# Nanobody mutations at a helical face of a Thalassovita diguanylate cyclase

The surface covered by this nanobody was largely helical, a patch of small and hydrophobic side chains interspersed with charged ones and bordered by loops. It belongs to a diguanylate cyclase from Thalassovita, and the sequence used may represent a single domain of that protein. All structures and binding effects described here were computed, not measured.

Target sequence: MNTQDMRAELNDALGRHAAWKIRLREAAISKETDLPVDMIKRDDCCKFGKWLQALPAETRNSTEAQTVQDLHAKFHSVAGNVAEQIAAGQIDGALAALDGQVYKTSSDSLARAVTHWRTSLHR

Starting nanobody: QVQLVESGGGLVQAGGSLRLSCAASGRLSSKYVVGWFRQAPGKERDIVAAITIGGGFTYYADSVKGRFTISRDNAKNTVYLQMNSLKPEDTAVYYCNAVNPFSSSGGEYESWGQGTQVTVSS

The predicted pose of the binder on its target:
Amino acid sequence: MNTQDMRAELNDALGRHAAWKIRLREAAISKETDLPVDMIKRDDCCKFGKWLQALPAETRNSTEAQTVQDLHAKFHSVAGNVAEQIAAGQIDGALAALDGQVYKTSSDSLARAVTHWRTSLHR
Amino acid sequence: QVQLVESGGGLVQAGGSLRLSCAASGRLSSKYVVGWFRQAPGKERDIVAAITIGGGFTYYADSVKGRFTISRDNAKNTVYLQMNSLKPEDTAVYYCNAVNPFSSSGGEYESWGQGTQVTVSS
């Protein structure tokens, strides 16, 4: 367990998950037909989710890691709901959800938890 | 096997401008998002801006909004970061990467190597 390597992964995850909103908005506006809804809903299909599952148990069991894992799963569930609406052709609903409080809260909470975990690794 | 190479950094006085380039060795799928990141000495690497390759949808961190503009030239496989009204706190190594956030496979392209140094003097 190298704290510098963990900090790098947490930084990368912040950037990657920040990109989700603009990509989902694009998918909604373009009415994308091959959106992988089931994969978007799962928290273990993205690079960060796979990294979380590969961590040693000691690291995964920390309060900070468990908080991030829970909020990451919640974010994927919320993003998956947007993706479901897009796939069903419910574009106005999907755009409203992206701009809604549920999406904002799930995204912001995950970002704060990742930032908190990253900061806790400062030594 | 697409690689990303950052360029365009340098030394500039506060208030000045620089244009960074993130050149890909090949075509990026329309499903990709390219992001610019920066890391100042003793600080974490943080996202600065991002753009979707397909539709050109953008994101900006609050600290750069209104001063930085991200753009893409898909014919040249290049993403640019135009940095205006530069401040000493913008001093950092700037990196780019490309990701497909919805991919389960290793189709991601990242350039975390040397980056390109931006130094803003007061």

Residues are numbered sequentially along each chain, not by an antibody scheme. In the starting model, the binder's CDR2 lay against target residues I22, R25, E26 and I29, while CDR3 reached toward W20, R23 and their neighbours. CDR1 approached the target's R23 and D34, and the framework covered N11, D12 and G15. Each mutant was made from, and compared with, the baseline, meaning the leading design at that point.

## S104→A

S104→A left predicted affinity essentially unchanged. This CDR3 serine had made a backbone hydrogen bond to the target's K50, whereas alanine only brushed the target's M39. The hydrogen bond therefore seemed dispensable, and the starting design remained the baseline.

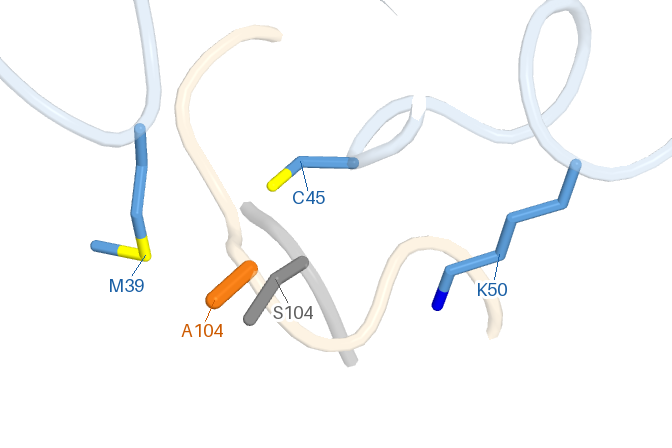
S104→A beside target residues M39, C45 and K50, with the old side chain in gray, the new one in orange and the target's residues in blue. Only one of the repeated predictions is pictured each time, with dashes for its possible hydrogen bonds; the text goes by what most predictions agree on, which may be fewer bonds.

## S103→A + S104→G

The CDR3 pair S103→A + S104→G came out about level in the prediction and was not kept. Position 103 exchanged faint contact with the target's C45 and C46 for faint contact with R16. G104 lost the bond to the target's K50, although binder S105 now rested against that lysine. Salt bridges from binder K31 to target D34 and from binder E110 to target K47 also disappeared, suggesting that neither was essential.

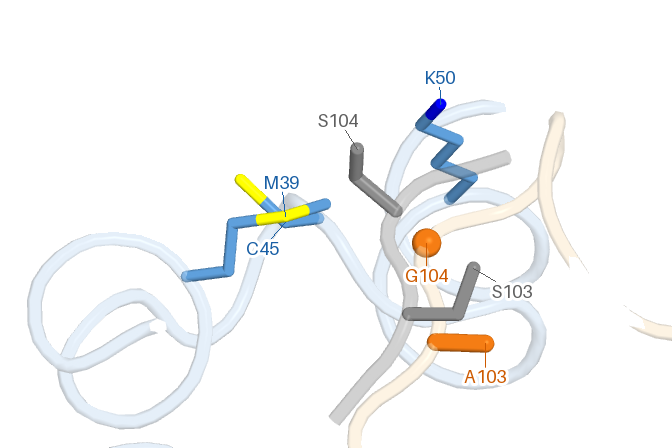
S103→A + S104→G with target residues M39, C45 and K50.

## T52→L + T58→S

Predicted affinity fell sharply with T52→L + T58→S in CDR2. T52 had lain against the target's I22 and E26 and hydrogen-bonded to the glutamate. Leucine, lacking a hydroxyl, kept only packing against E26, and the backbone bond from binder G55 to E26 went too, along with the same peripheral salt bridges. Position 58 lost a marginal contact with the target's I22. Disrupted bonding around E26 seemed the likelier cause, though the mutations were not separated, and the pair was dropped.

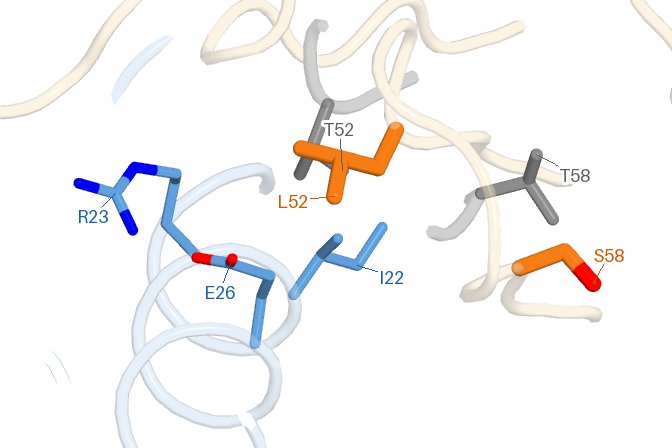
T52→L + T58→S with target residues I22, R23 and E26.

## S105→N

S105→N made no appreciable difference to predicted binding. The CDR3 serine had only grazed the target's K50, and asparagine found no lasting partner. With so little contact to lose, the position tolerated the change, and the baseline stood.

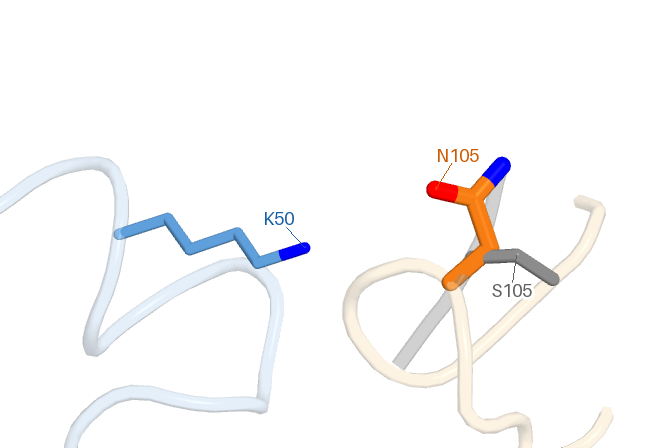
S105→N near the target's K50.

## I51→L + S103→N

I51→L + S103→N came out behind in the prediction and was discarded. Both residues at CDR2 position 51 skimmed the target's I22, while CDR3 position 103 shifted its slight contact from the target's C45 and C46 to M39. The binder's K31 and E110 lost their bridges to D34 and K47, but that had happened earlier without penalty. The contacts did not explain this result.

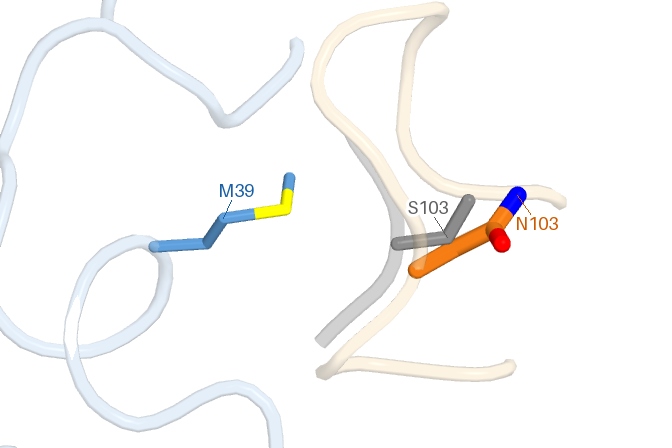
S103→N near the target's M39.

## G55→P

G55→P was predicted to diminish binding. The CDR2 glycine had hydrogen-bonded through its backbone to the target's E26, whereas proline merely leaned against it. Proline has no amide hydrogen and restricts backbone geometry, either of which could have upset this loop. Binder T52 also lost its bond to E26, binder K31 its backbone bond to R23, and binder E110 its bridge to K47. Glycine stayed.

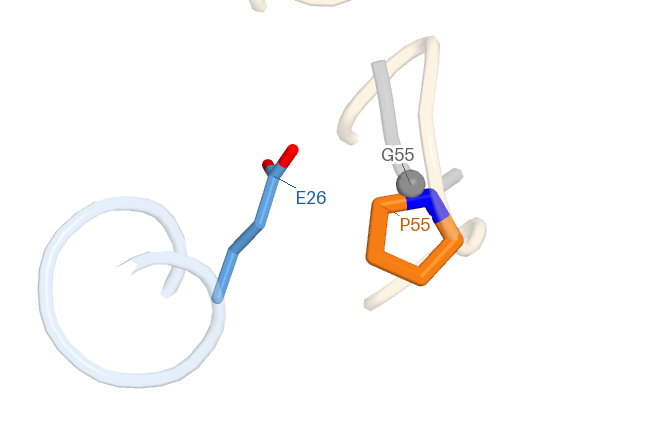
G55→P beside the target's E26.

## E110→D

With E110→D, predicted affinity held steady. The shorter CDR3 acid still formed salt bridges with the target's R16 and K47, so either side-chain length apparently served between these basic residues. Binder K31 again lost its bridge to D34 at no evident cost. The baseline kept its glutamate.

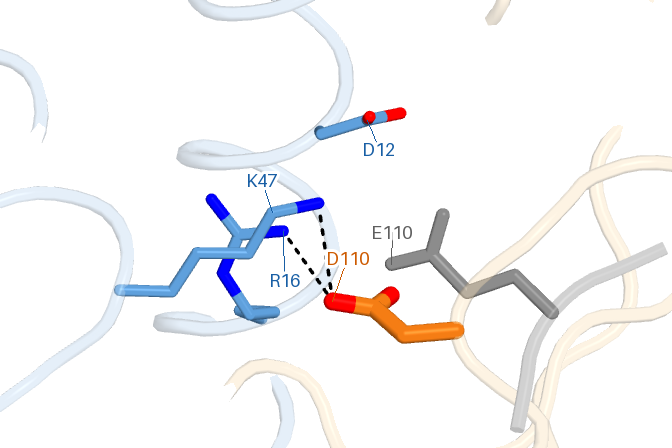
E110→D with target residues D12, R16 and K47.

## V99→T + F102→R

The CDR3 mutant V99→T + F102→R came out far behind in the prediction. F102 had occupied a largely hydrophobic pocket formed by the target's W20, R23, L24, L35, P36 and I40. Arginine retained packing only with W20 and R23, and although it gained a salt bridge to E32, it placed a positive charge close to R23. Binder K31 and V33 also lost interactions with R23. T99 made closer contact with the target's R16 than valine had. Vacating the pocket probably dominated, though the pair could not establish that, and neither mutation was retained.

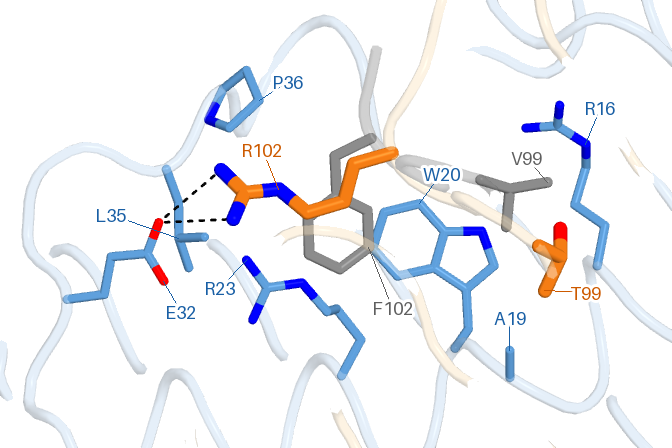
V99→T + F102→R with target residues R16, A19, W20, R23, E32, L35 and P36.

## F57→S + S104→G

F57→S + S104→G was not expected to alter affinity noticeably. The CDR2 phenylalanine had covered the target's R25, E26 and I29, and serine replaced that packing with a hydrogen bond to E26, which may have compensated. G104 again gave up the bond to the target's K50. The baseline did not change.

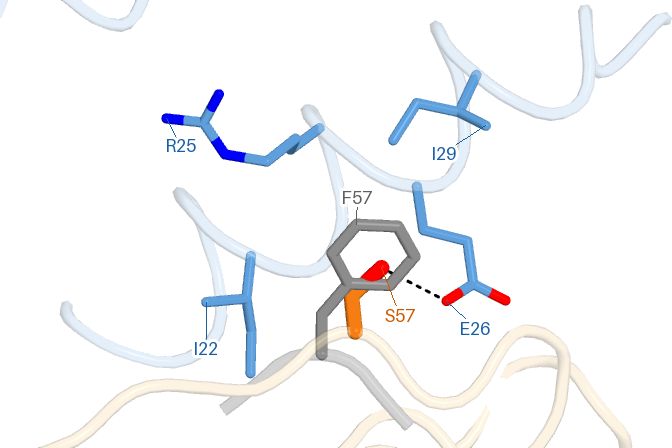
F57→S with target residues I22, R25, E26 and I29.

## F57→Y + S104→D

The prediction put F57→Y + S104→D roughly even with the baseline, and it was not adopted. Tyrosine stayed against the target's E26 and I29 but no longer covered R25. Despite its negative charge, D104 made no salt bridge with the target's K50 and only brushed M39. Both positions appeared permissive.

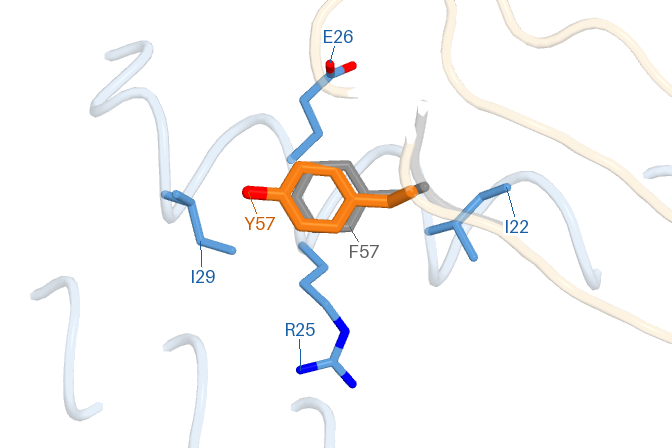
F57→Y with target residues I22, R25, E26 and I29.

## F57→S + T58→V

Predicted binding was likewise little changed by F57→S + T58→V, so the baseline remained. S57 again traded aromatic packing for a hydrogen bond to the target's E26, and V58 grazed I22 much as threonine had. That position 58 could do without its hydroxyl fitted the suspicion that T52→L had caused the earlier loss, without proving it.

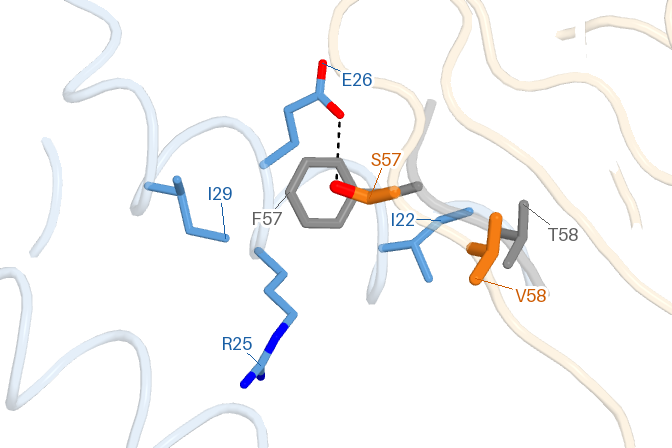
F57→S + T58→V with target residues I22, R25, E26 and I29.

## K31→N + G56→V

K31→N + G56→V was expected to reduce affinity and was set aside. In CDR1, lysine had made a backbone bond to the target's R23 and a salt bridge to D34. Asparagine still bonded to R23 and lay against it, but could not form the bridge. In CDR2, V56 remained on the fringe of the target's E26, while binder T52 lost its hydrogen bond to that residue. Since the D34 bridge had seemed expendable, a branched residue may have strained the glycine-rich loop, but either mutation could have been responsible.

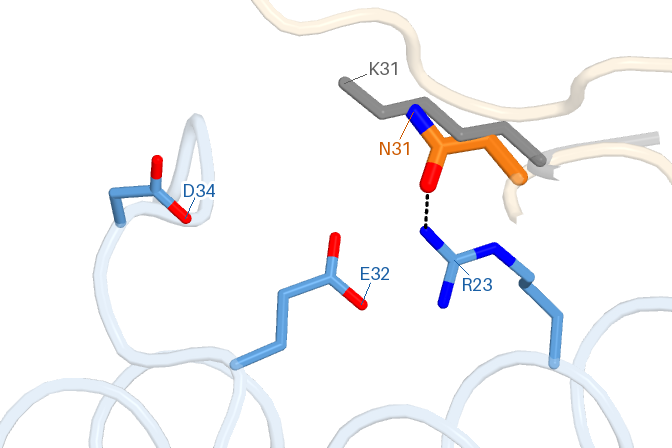
K31→N with target residues R23, E32 and D34.

## Y59→E + P101→I

Predicted affinity rose with Y59→E + P101→I, and this mutant became the baseline. In CDR2, E59 preserved the tyrosine's contact with the target's I22 and added a salt bridge to R25. In CDR3, proline had touched the target's W20 and R23, and isoleucine extended that coverage to R16 and A19. Binder F57 also settled against I22. Better charge pairing and broader nonpolar packing were both plausible contributors.

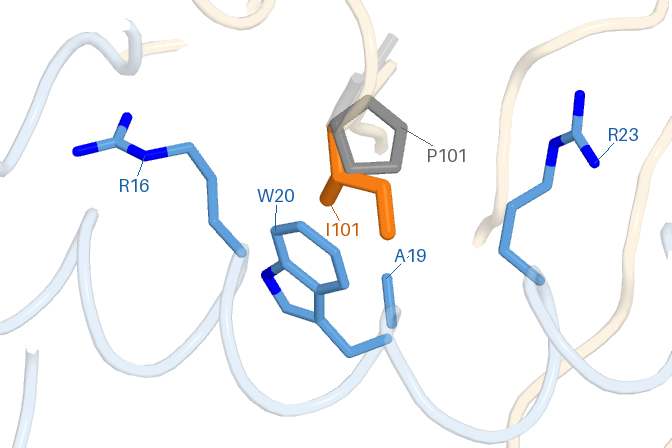
P101→I with target residues R16, A19, W20 and R23.

## I101→G

I101→G fell behind the new baseline in the prediction. Isoleucine had spanned the target's R16, A19, W20 and R23, and glycine maintained contact with none of them. This single mutation argued that a side chain here was valuable, for packing and perhaps for limiting loop flexibility, although it did not compare isoleucine with proline. I101 was retained.

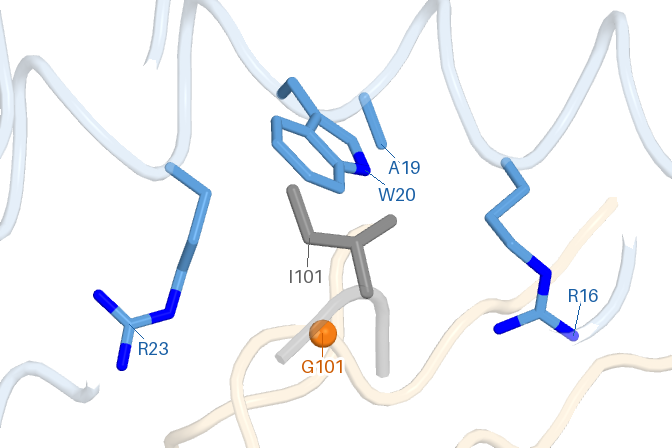
I101→G with target residues R16, A19, W20 and R23.

## E59→P + N97→E

E59→P + N97→E was predicted to diminish binding severely. The complex could not be modelled reliably, so there were no new contacts to interpret. E59 had engaged the target's I22 and R25, and N97, at the base of CDR3, had sat just within reach of G15. Proline might have distorted a strand, or glutamate might have brought charge into a confined space, but these were conjectures. Both mutations were rejected.

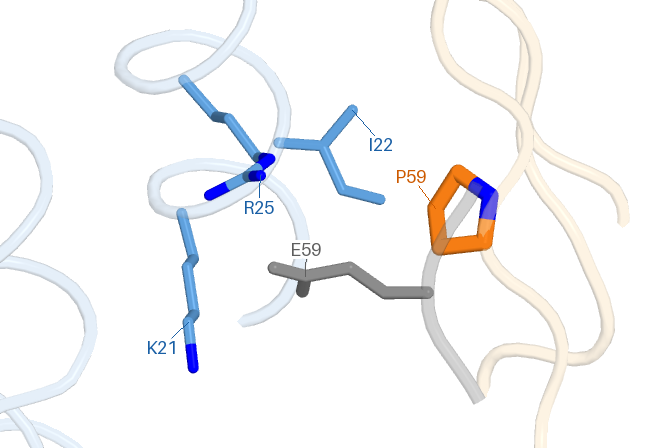
E59→P with target residues K21, I22 and R25.

## V99→D

V99→D came out ahead in the prediction and was carried forward. The CDR3 valine had by then been resting against the target's R16, yet aspartate made no persistent target contact. Elsewhere, framework E44 switched its salt bridge from the target's R118 to R7 and moved against N11, while binder V33 lost contact with A19 and I22. A negative charge near R16 may have helped at longer range, or the binder may have shifted slightly, but the contacts gave no clear explanation.

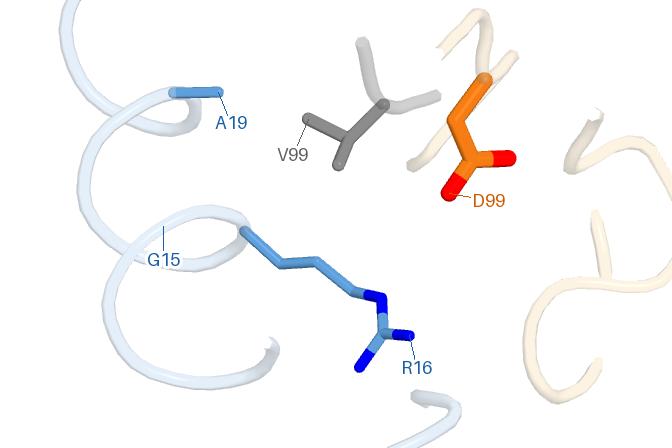
V99→D with target residues G15, R16 and A19.

## F102→I + G107→K

F102→I + G107→K brought a large fall in predicted affinity. Isoleucine, though hydrophobic, reached only the target's W20 and R23, leaving L24, L35, P36 and I40 uncovered. G107 had been at the edge of the target's K47, and lysine made no stable contact, perhaps being repelled. Backbone bonds from binder K31 to R23 and from binder S105 to K50 were also lost. As with arginine at 102, the underfilled pocket was the leading suspect, although a second CDR3 mutation again complicated the reading. The baseline was kept.

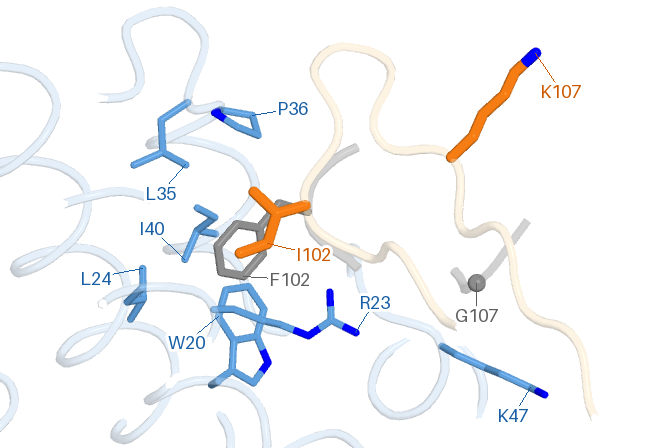
F102→I + G107→K with target residues W20, R23, L24, L35, P36, I40 and K47.

## E59→Y + S104→A

E59→Y + S104→A was predicted to boost binding and became the baseline. By this stage E59 touched the target's I22 but no longer bridged to R25, and the restored tyrosine covered both A18 and I22. A104 nestled against the target's M39, where serine had only skimmed M39 and C45. Both changes added nonpolar contact. S104→A alone had been neutral in the starting design, but the background had since changed, so neither mutation could be given the credit.

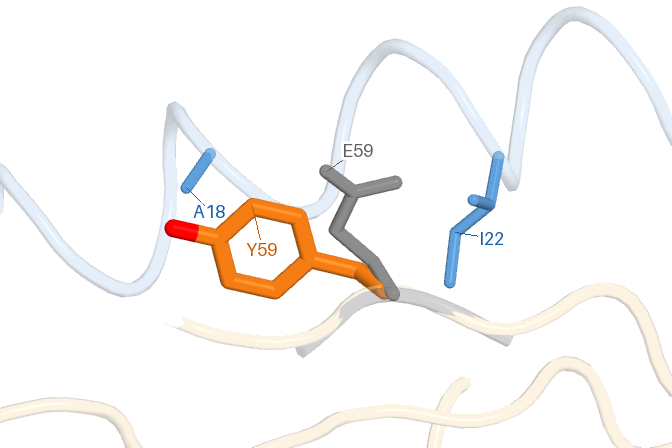
E59→Y with target residues A18 and I22.

## The resulting design

This last mutant was the best overall, coming out far ahead of the starting nanobody in the prediction, with a confidently modelled interface. Because position 59 had returned to tyrosine, its net changes were V99→D + P101→I + S104→A, all in CDR3.

Final nanobody: QVQLVESGGGLVQAGGSLRLSCAASGRLSSKYVVGWFRQAPGKERDIVAAITIGGGFTYYADSVKGRFTISRDNAKNTVYLQMNSLKPEDTAVYYCNADNIFSASGGEYESWGQGTQVTVSS

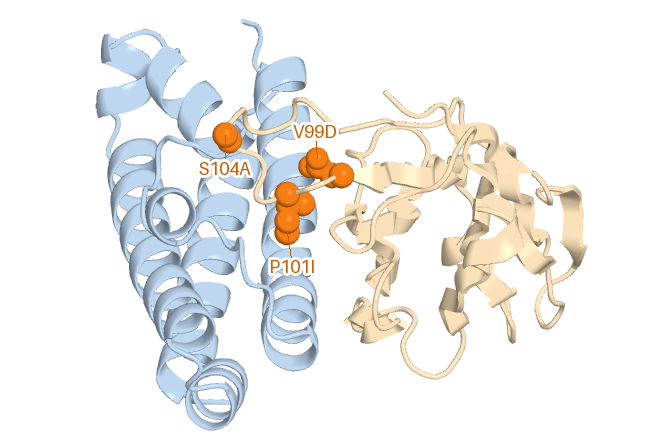
The final complex, with the target in pale blue, the binder in pale orange and the side chains that differ from the start as orange spheres.

## What the predictions favored on this target

The predictions favored a hydrophobic core supplied by CDR3, with F102 filling the target's pocket of W20, R23, L24, L35, P36 and I40, and I101 covering A19, W20 and R23 beside it. In CDR2, they favored a small hydroxyl-bearing residue at 52 and glycine at 55, both hydrogen-bonded to the target's E26. Tyrosine at 59 and alanine at 104 together suited the nonpolar surfaces at the target's A18, I22 and M39. Aspartate was preferred to valine at 99, for uncertain reasons.

Around this core, either acid at binder position 110 paired with the target's R16 and K47, and binder K31 contacted R23 and D34. Framework E44, R45 and D46 engaged the target's R7, N11 and D12, but were never varied. Binder positions 57, 104 and 105 tolerated the substitutions tried.

The clearest things to avoid were proline at 55 and glycine at 101, each predicted to weaken binding on its own. Paired mutants also cautioned against a charged or smaller aliphatic residue at 102, leucine at 52, and proline at 59 combined with glutamate at 97.